Student: Which surface of the target, the Brucellaceae mobilization protein MobC, does this nanobody cover?

Target: MPAQGHRKPVHSRRDKQMTFWVTAAERDRIRENAERAGVSPSAFVRGLALGKPMTAKPQGEAKELLRQLNRIGNNLQQLQRHAHMIGPSVFECLTHVYARVDAALAQWATGAVSIVLAPELITRLAHAGAVVNQLAHQANSRKPVTESDLLCALHDLTEKLLPVMR

Starting nanobody: EVQLQASGGGLVQAGGSLRLSCAASRSFSNVLGMGWYRQAPGKQRELVASIDTGGNTAYPDSVKGRFAISRDNAENTVYLQMNSLKPEDTAVYYCNTIFLSFESFWGQGTQVTVSS

In silico complex, binder last:
């Protein structure tokens, strides 16, 4: 890699060729991996060689999981802003769960996770997330949110998060 | 590794009481939650009681006022007192502990059967 020597033109052309030999099995594997990442084989190899993360396109269940994790994260963050309603130990639990949801988002968004998702996992997570969402709405509407309700929601949410985290 | 031993289940008439115990192989420091789930045949497992490190307790509406969770830190044991039992409380009850490290441990189930 040149020492950041590319000038700042409006575009950077790829006009230099590199070649290398592979076995038939290696070629097929590279093509399969590139297809999962949604890019050409040459872009896939170039990206990996330059240290770029090459992620699979979000599909079906993974896309829905990311949507649910984003929703849950947003609602947990809203609950954190209402810290005056909860005691320190439940707030600590809330903070830990939020950090873990954020980590799961990063893992799934980058494609670093290869776990096969059963639709039932996403449905159960969505149900636990709906409870958290209801509590966040109550807090935003200045309605009471008890530590009991929040603890119950956090415990159950965490149990349903575990299968999608490592 | 934490081992959880659940006990205290059995057959009881509607309106009766049972006390479940869950003994842990080590202390309950730094838990996100510990408590009890139940699973009736053909139904999903549901949380019925939770207690955190600070002693805050939580219950879903289906058991509020009837179930009470408590802990004995000296014995590393969590208890579930179940009062005014109904036939719909019939299930296998499991204790669970989730640490702030997100390590989760489950006890073996104990059957609770409430006859009408």
């Amino acid at each position: 890699m040149p020492a950041q020597g590319h000038r700042k033109p409006v575009h950077s052309r790829r006009d230099k060729q590199m070649t290398f030999w592979v076995t038939a099995a290696e070629r097929d594997r590279i093509r399969e991996n590139a297809e999962r990442a949604g890019v050409s084989p040459s872009a896939f190899v170039r990206g990996l060689a330059l240290g770029k993360p090459m992620t699979a396109k979000p599909q079906g269940e993974a896309k829905e999981l990311l949507r649910q994790l984003n929703r849950i994260g947003n609602n947990l963050q809203q609950l954190q802003r209402h810290a005056h309603m909860i005691g320190p130990s439940v707030f600590e639990c809330l903070t830990h769960v939020y950090a873990r949801v954020d980590a799961a988002l990063a893992q799934w968004a980058t494609g670093a996770v290869s776990i096969v998702l059963a639709p039932e996992l996403i449905t159960r997570l969505a149900h636990a997330g709906a409870v958290v969402n209801q509590l966040a709405h109550q807090a935003n509407s200045r309605k009471p949110v008890t530590e009991s309700d929040l603890l119950c929601a956090l415990h159950d949410l965490t149990e349903k998060l575990l299968p999608v985290m490592r | 590794e934490v081992q959880l031993q659940a006990s205290g289940g059995g057959l009881v008439q509607a309106g009766g009481s049972l006390r479940l115990s869950c003994a842990a192989s080590r202390s309950f420091s730094n838990v996100l939650g510990m408590g009890w789930y139940r699973q009736a045949p053909g139904k999903q497992r549901e949380l019925v009681a939770s207690i955190d490190t600070g002693g805050n307790t939580a219950y879903p509406d289906s058991v509020k006022g009837r179930f009470a969770i408590s802990r004995d830190n000296a014995e590393n044991t969590v208890y579930l007192q179940m009062n005014s039992l109904k036939p719909e409380d019939t299930a296998v009850y499991y204790c669970n502990t989730i640490f702030l490290s997100f390590e989760s441990f489950w006890g073996q189930g104990t059957q609770v059967t409430v006859s009408s």

Tutor: Mainly two helical stretches, S89 to R100 and E147 to L162, numbering each chain sequentially. All structures and outcomes here are model predictions, untested by experiment.

Student: Binder residues S50 and N96 both hydrogen-bond to the target's H155. Would S to Q at position 50, with N to D at 96, help or hurt?

Tutor: Hurt badly, the predictions say, and no reliable pose emerges. Extra length or charge may disrupt the bonds to H155, but either swap could be responsible.

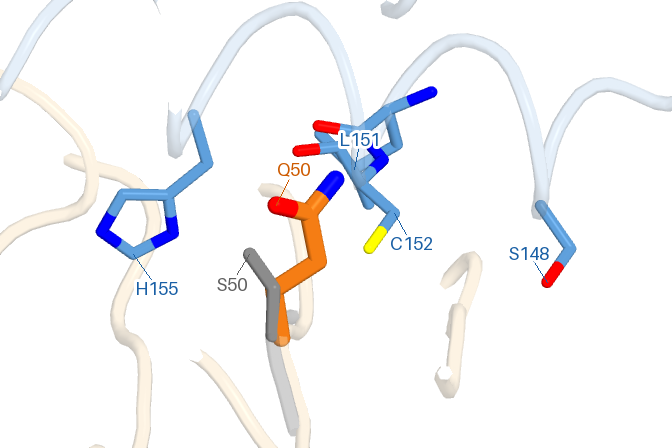
S to Q at 50, overlaid on the earlier pose near L151 and H155, with old side chain gray, new orange and target residues blue. Throughout, dashed lines are the polar contacts of just the one model drawn; some don't hold up in repeat predictions, and the text doesn't count them.

Student: The binder's G33, in CDR1, only grazes H155. Would G to I at position 33 mature affinity?

Tutor: Yes, predicted affinity rises greatly, making this the working design. I33 rests against the target's L151 and H155, probably filling space that glycine leaves empty.

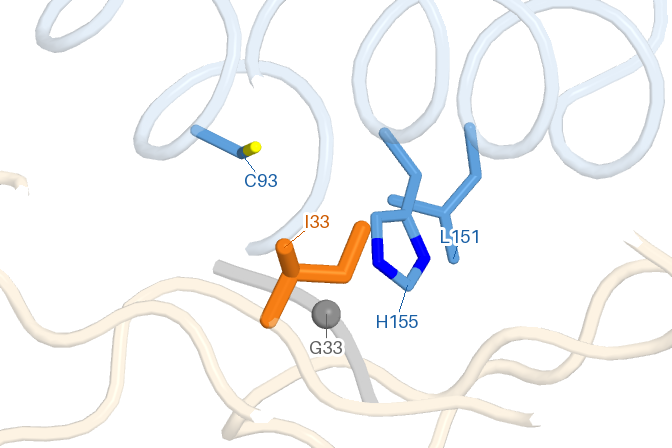
G to I at 33, with target C93, L151 and H155.

Student: The binder's G54 skims S89, and its L100 lies against H96. Does G to L at 54, with L to I at 100, leave binding unchanged?

Tutor: No, predicted binding goes down. L54 meets S89, but I100 hardly reaches H96, and the binder's N56 loses V90. Those losses may outweigh the gain.

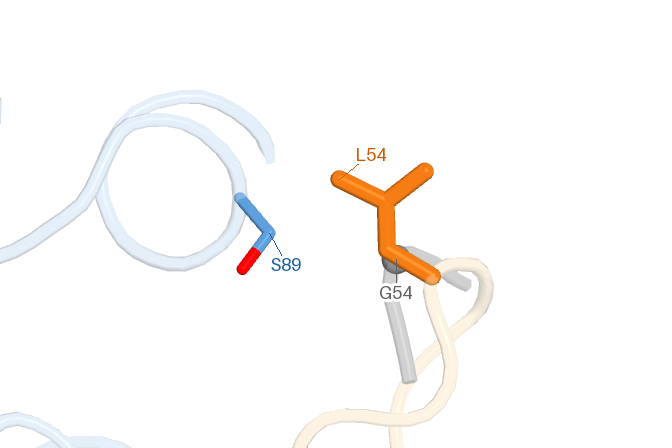
G to L at 54, with target S89.

Student: The binder's G35 brushes H155. Does a variant with G to L at 35 and G to H at 54, beside S89, outperform the working design?

Tutor: No, it is predicted to underperform. L35 scarcely touches H155, and H54 only grazes the target's E92. The pose shifts, separating binder I33 from H155 and breaking binder Y37's hydrogen bond to D156, perhaps to accommodate the bulk.

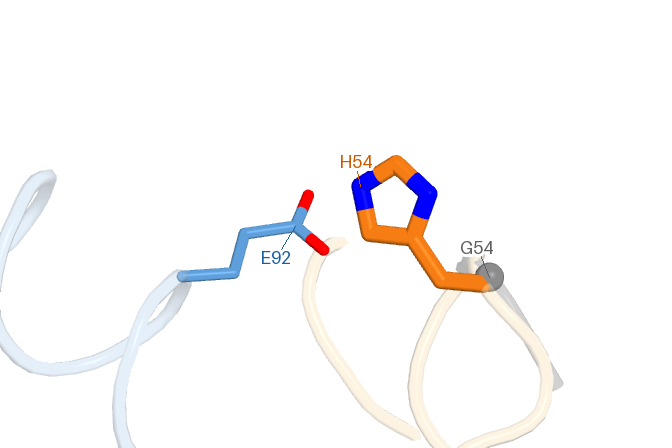
G to H at 54, with target E92 and the old binder overlaid on the new pose.

Student: In CDR2, N56 hydrogen-bonds to the target's S89 and touches V90, while A58 sits against S148, L151 and C152. Would N to S at 56, with A to G at 58, help or hurt?

Tutor: Help, by prediction, and both enter the working design. S56 keeps the S89 bond, G58 makes only light contact, and binder D52 gains a hydrogen bond to V90's backbone. Smaller residues may let the loop settle better, though neither swap earns credit alone.

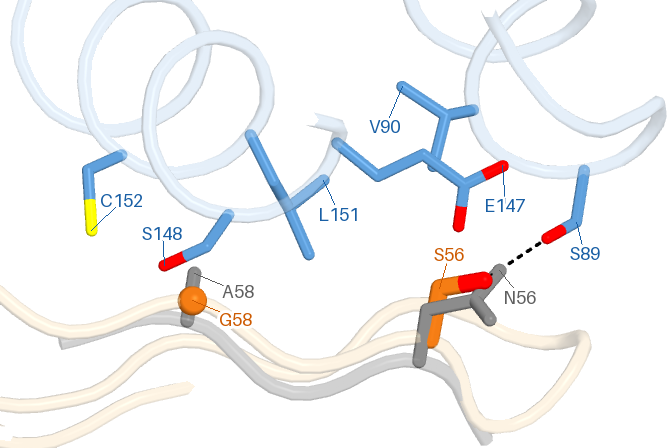
N to S at 56 and A to G at 58, with target S89, V90, S148, L151 and C152.

Student: D52 also bonds to S89 and touches L151. Would D to Q at 52, with G to Q at 35 near H155, mature affinity?

Tutor: No, expected affinity erodes sharply, with no dependable pose. Glutamine may be too long for either site.

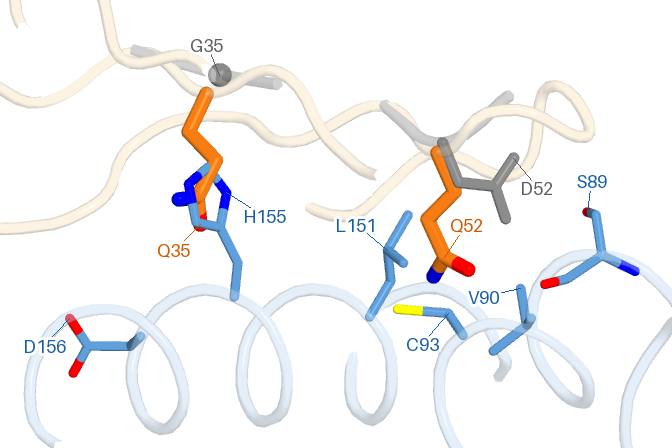
D to Q at 52 and G to Q at 35, overlaid on the earlier pose near target S89, V90, L151 and H155.

Student: Take the binder's glycines by H155 and by S148, L151 and C152. Does G to K at 35, with G to E at 58, leave binding unchanged?

Tutor: No, modelled binding falls steeply, and the binder's placement becomes uncertain. Both swaps put long, charged side chains where there may be little room.

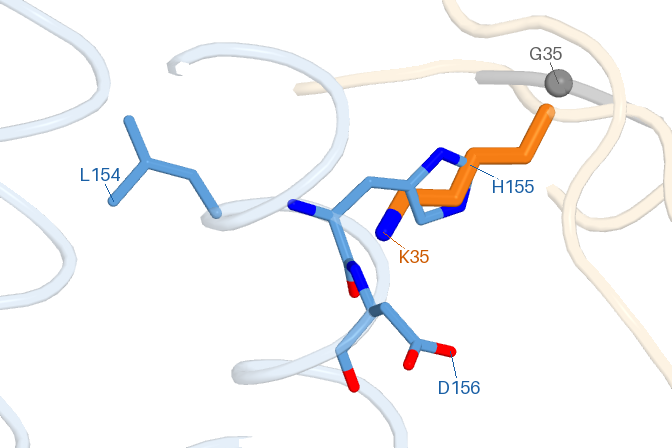
G to K at 35, overlaid on the earlier pose near target L154, H155 and D156.

Student: Does G to L at 58 alone, facing that same S148, L151 and C152 patch, outperform the working design?

Tutor: No, it is predicted to do far worse, again without a trustworthy pose. Leucine is uncharged, so size is the likely problem: this position seems to lie too close to the helix.

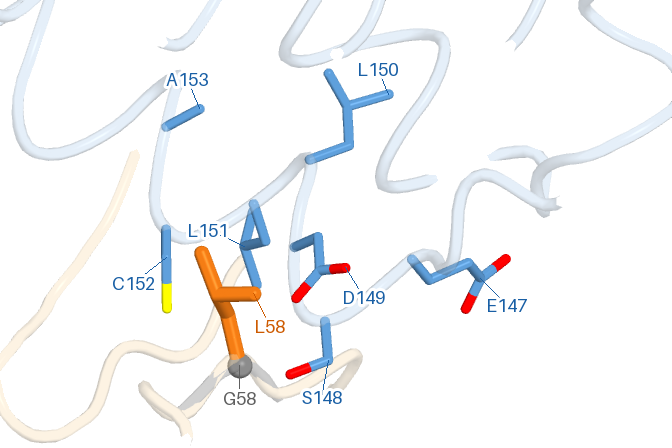
G to L at 58, overlaid on the earlier pose near target S148, L151 and C152.

Student: The binder's T57 lightly touches E147, S148 and L151. Would T to N at 57, with G to K at 35 by H155, help or hurt?

Tutor: Hurt severely in the model, leaving no credible pose. Suspicion falls on the recurring lysine, although it never appears alone.

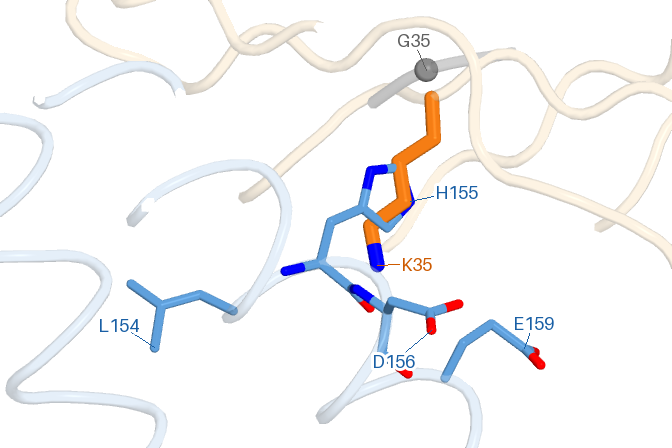
G to K at 35, overlaid on the earlier pose near target H155, D156 and E159.

Student: The binder's I51 grazes L151, and D52 bonds to S89 and V90. Would I to V at 51, with D to P at 52, mature affinity?

Tutor: No, predicted affinity stays about flat, so neither is kept. V51 makes no lasting contact, while P52 loses the hydrogen bonds but still nestles against S89 and L151. Compact fit may matter more here than those bonds.

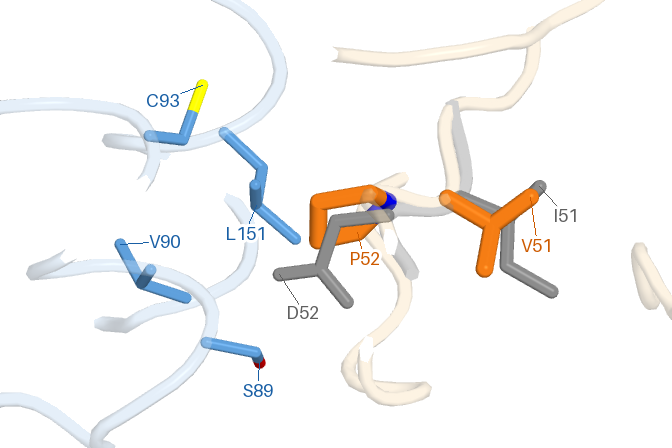
D to P at 52 and I to V at 51, with target S89, V90, C93 and L151.

Student: In CDR3, L100 leans on the target's H96. Does L to K at 100 leave binding unchanged?

Tutor: Yes, essentially unchanged in the predictions. K100 forms a salt bridge with the target's E92 instead, apparently an even trade. Leucine stays.

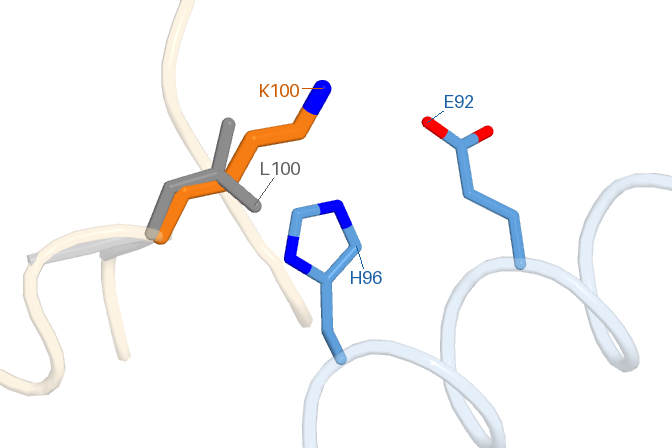
L to K at 100, with target E92 and H96.

Student: Does L to F at 100, at that same H96 contact, outperform the working design?

Tutor: No, computed performance is on par, and leucine remains. F100 also lies on H96, and binder F102 regains a contact with V97, without evident benefit.

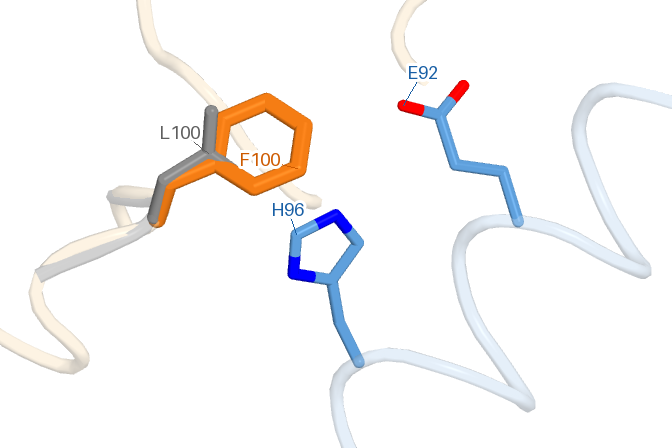
L to F at 100, with target E92 and H96.

Student: The binder's T53 has no stable target contact, and Y59 bonds to S148 through its backbone. Would T to G at 53, with Y to K at 59, help or hurt?

Tutor: Help, as modelled, and both join the working design. G53 stays clear of the target and K59 keeps the backbone bond, while binder Y37 gains contact with E159 and I98 loses it. These contacts do not explain the improvement. Lysine might suit the target's nearby acidic residues, but that is conjecture.

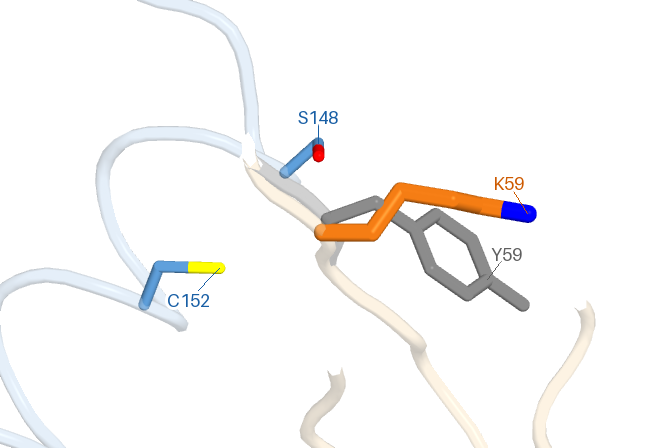
Y to K at 59, with target S148 and C152.

Student: The binder's I33 touches L151 and H155, and D52 bonds to S89. Would I to F at 33, with D to T at 52, mature affinity?

Tutor: No, expected affinity holds roughly level, so neither is retained. F33 additionally reaches C93, V97, L154 and T158, and T52 keeps the S89 bond. However, binder Y37 loses H155 and S56 loses its S89 bond, possibly cancelling the gain.

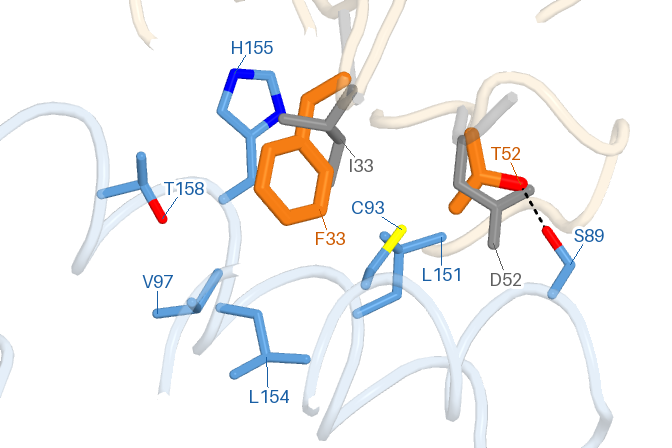
I to F at 33 and D to T at 52, with target S89, C93, V97, L151, L154, H155 and T158.

Student: With binder G35 skimming H155 and L100 on H96, does G to N at 35, plus L to M at 100, leave binding unchanged?

Tutor: No, predicted binding drops dramatically and the pose is different. N35 now bonds to S89, while M100 touches H96 and bonds through its backbone to the target's R100. Since position 100 tolerates lysine and phenylalanine, crowding at 35 is the likelier cause.

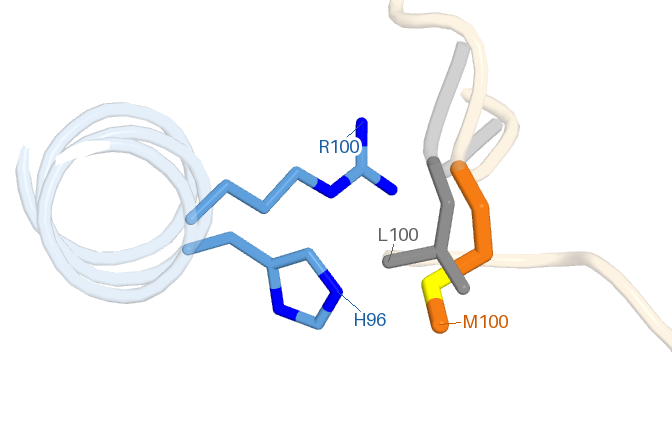
L to M at 100, with target H96 and R100 and the old binder overlaid on the new pose.

Student: Which design comes out best overall?

Tutor: The one carrying I33, G53, S56, G58 and K59, predicted to bind far better than the start, with a confidently modelled interface.

Final nanobody: EVQLQASGGGLVQAGGSLRLSCAASRSFSNVLIMGWYRQAPGKQRELVASIDGGGSTGKPDSVKGRFAISRDNAENTVYLQMNSLKPEDTAVYYCNTIFLSFESFWGQGTQVTVSS

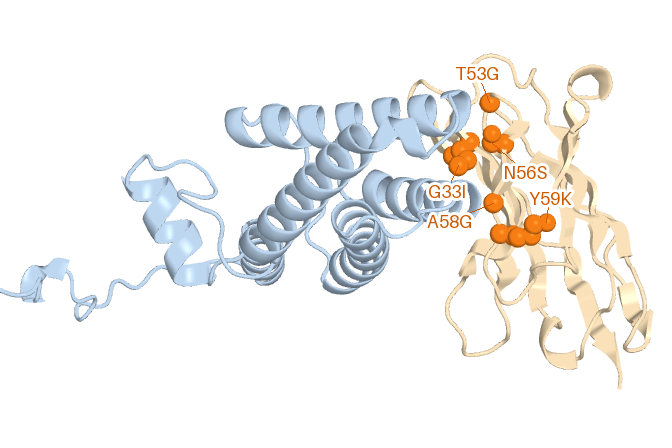
The final complex, target pale blue and binder pale orange, with side chains that differ from the start as orange spheres.

Student: So what does this target want from a binder?

Tutor: The predictions favor a hydrophobic side chain at binder position 33 against L151 and H155, the clearest single gain. Around H155, they favor keeping the small polar S50 and N96, with framework L47 alongside and Y37 bonding to D156. Compact residues at 52 and 56 suit S89, and CDR3's hydrophobic I98 and F102 cover T158, H96 and L162. Position 100 is permissive, and G53 with K59 is favored as a pair.

They disfavor bulk at 58 and probably any side chain at 35, where every replacement fares worse, though always beside another swap. Larger residues at 54 are suspect on the same terms. Extra contacts alone do not ensure better predicted binding.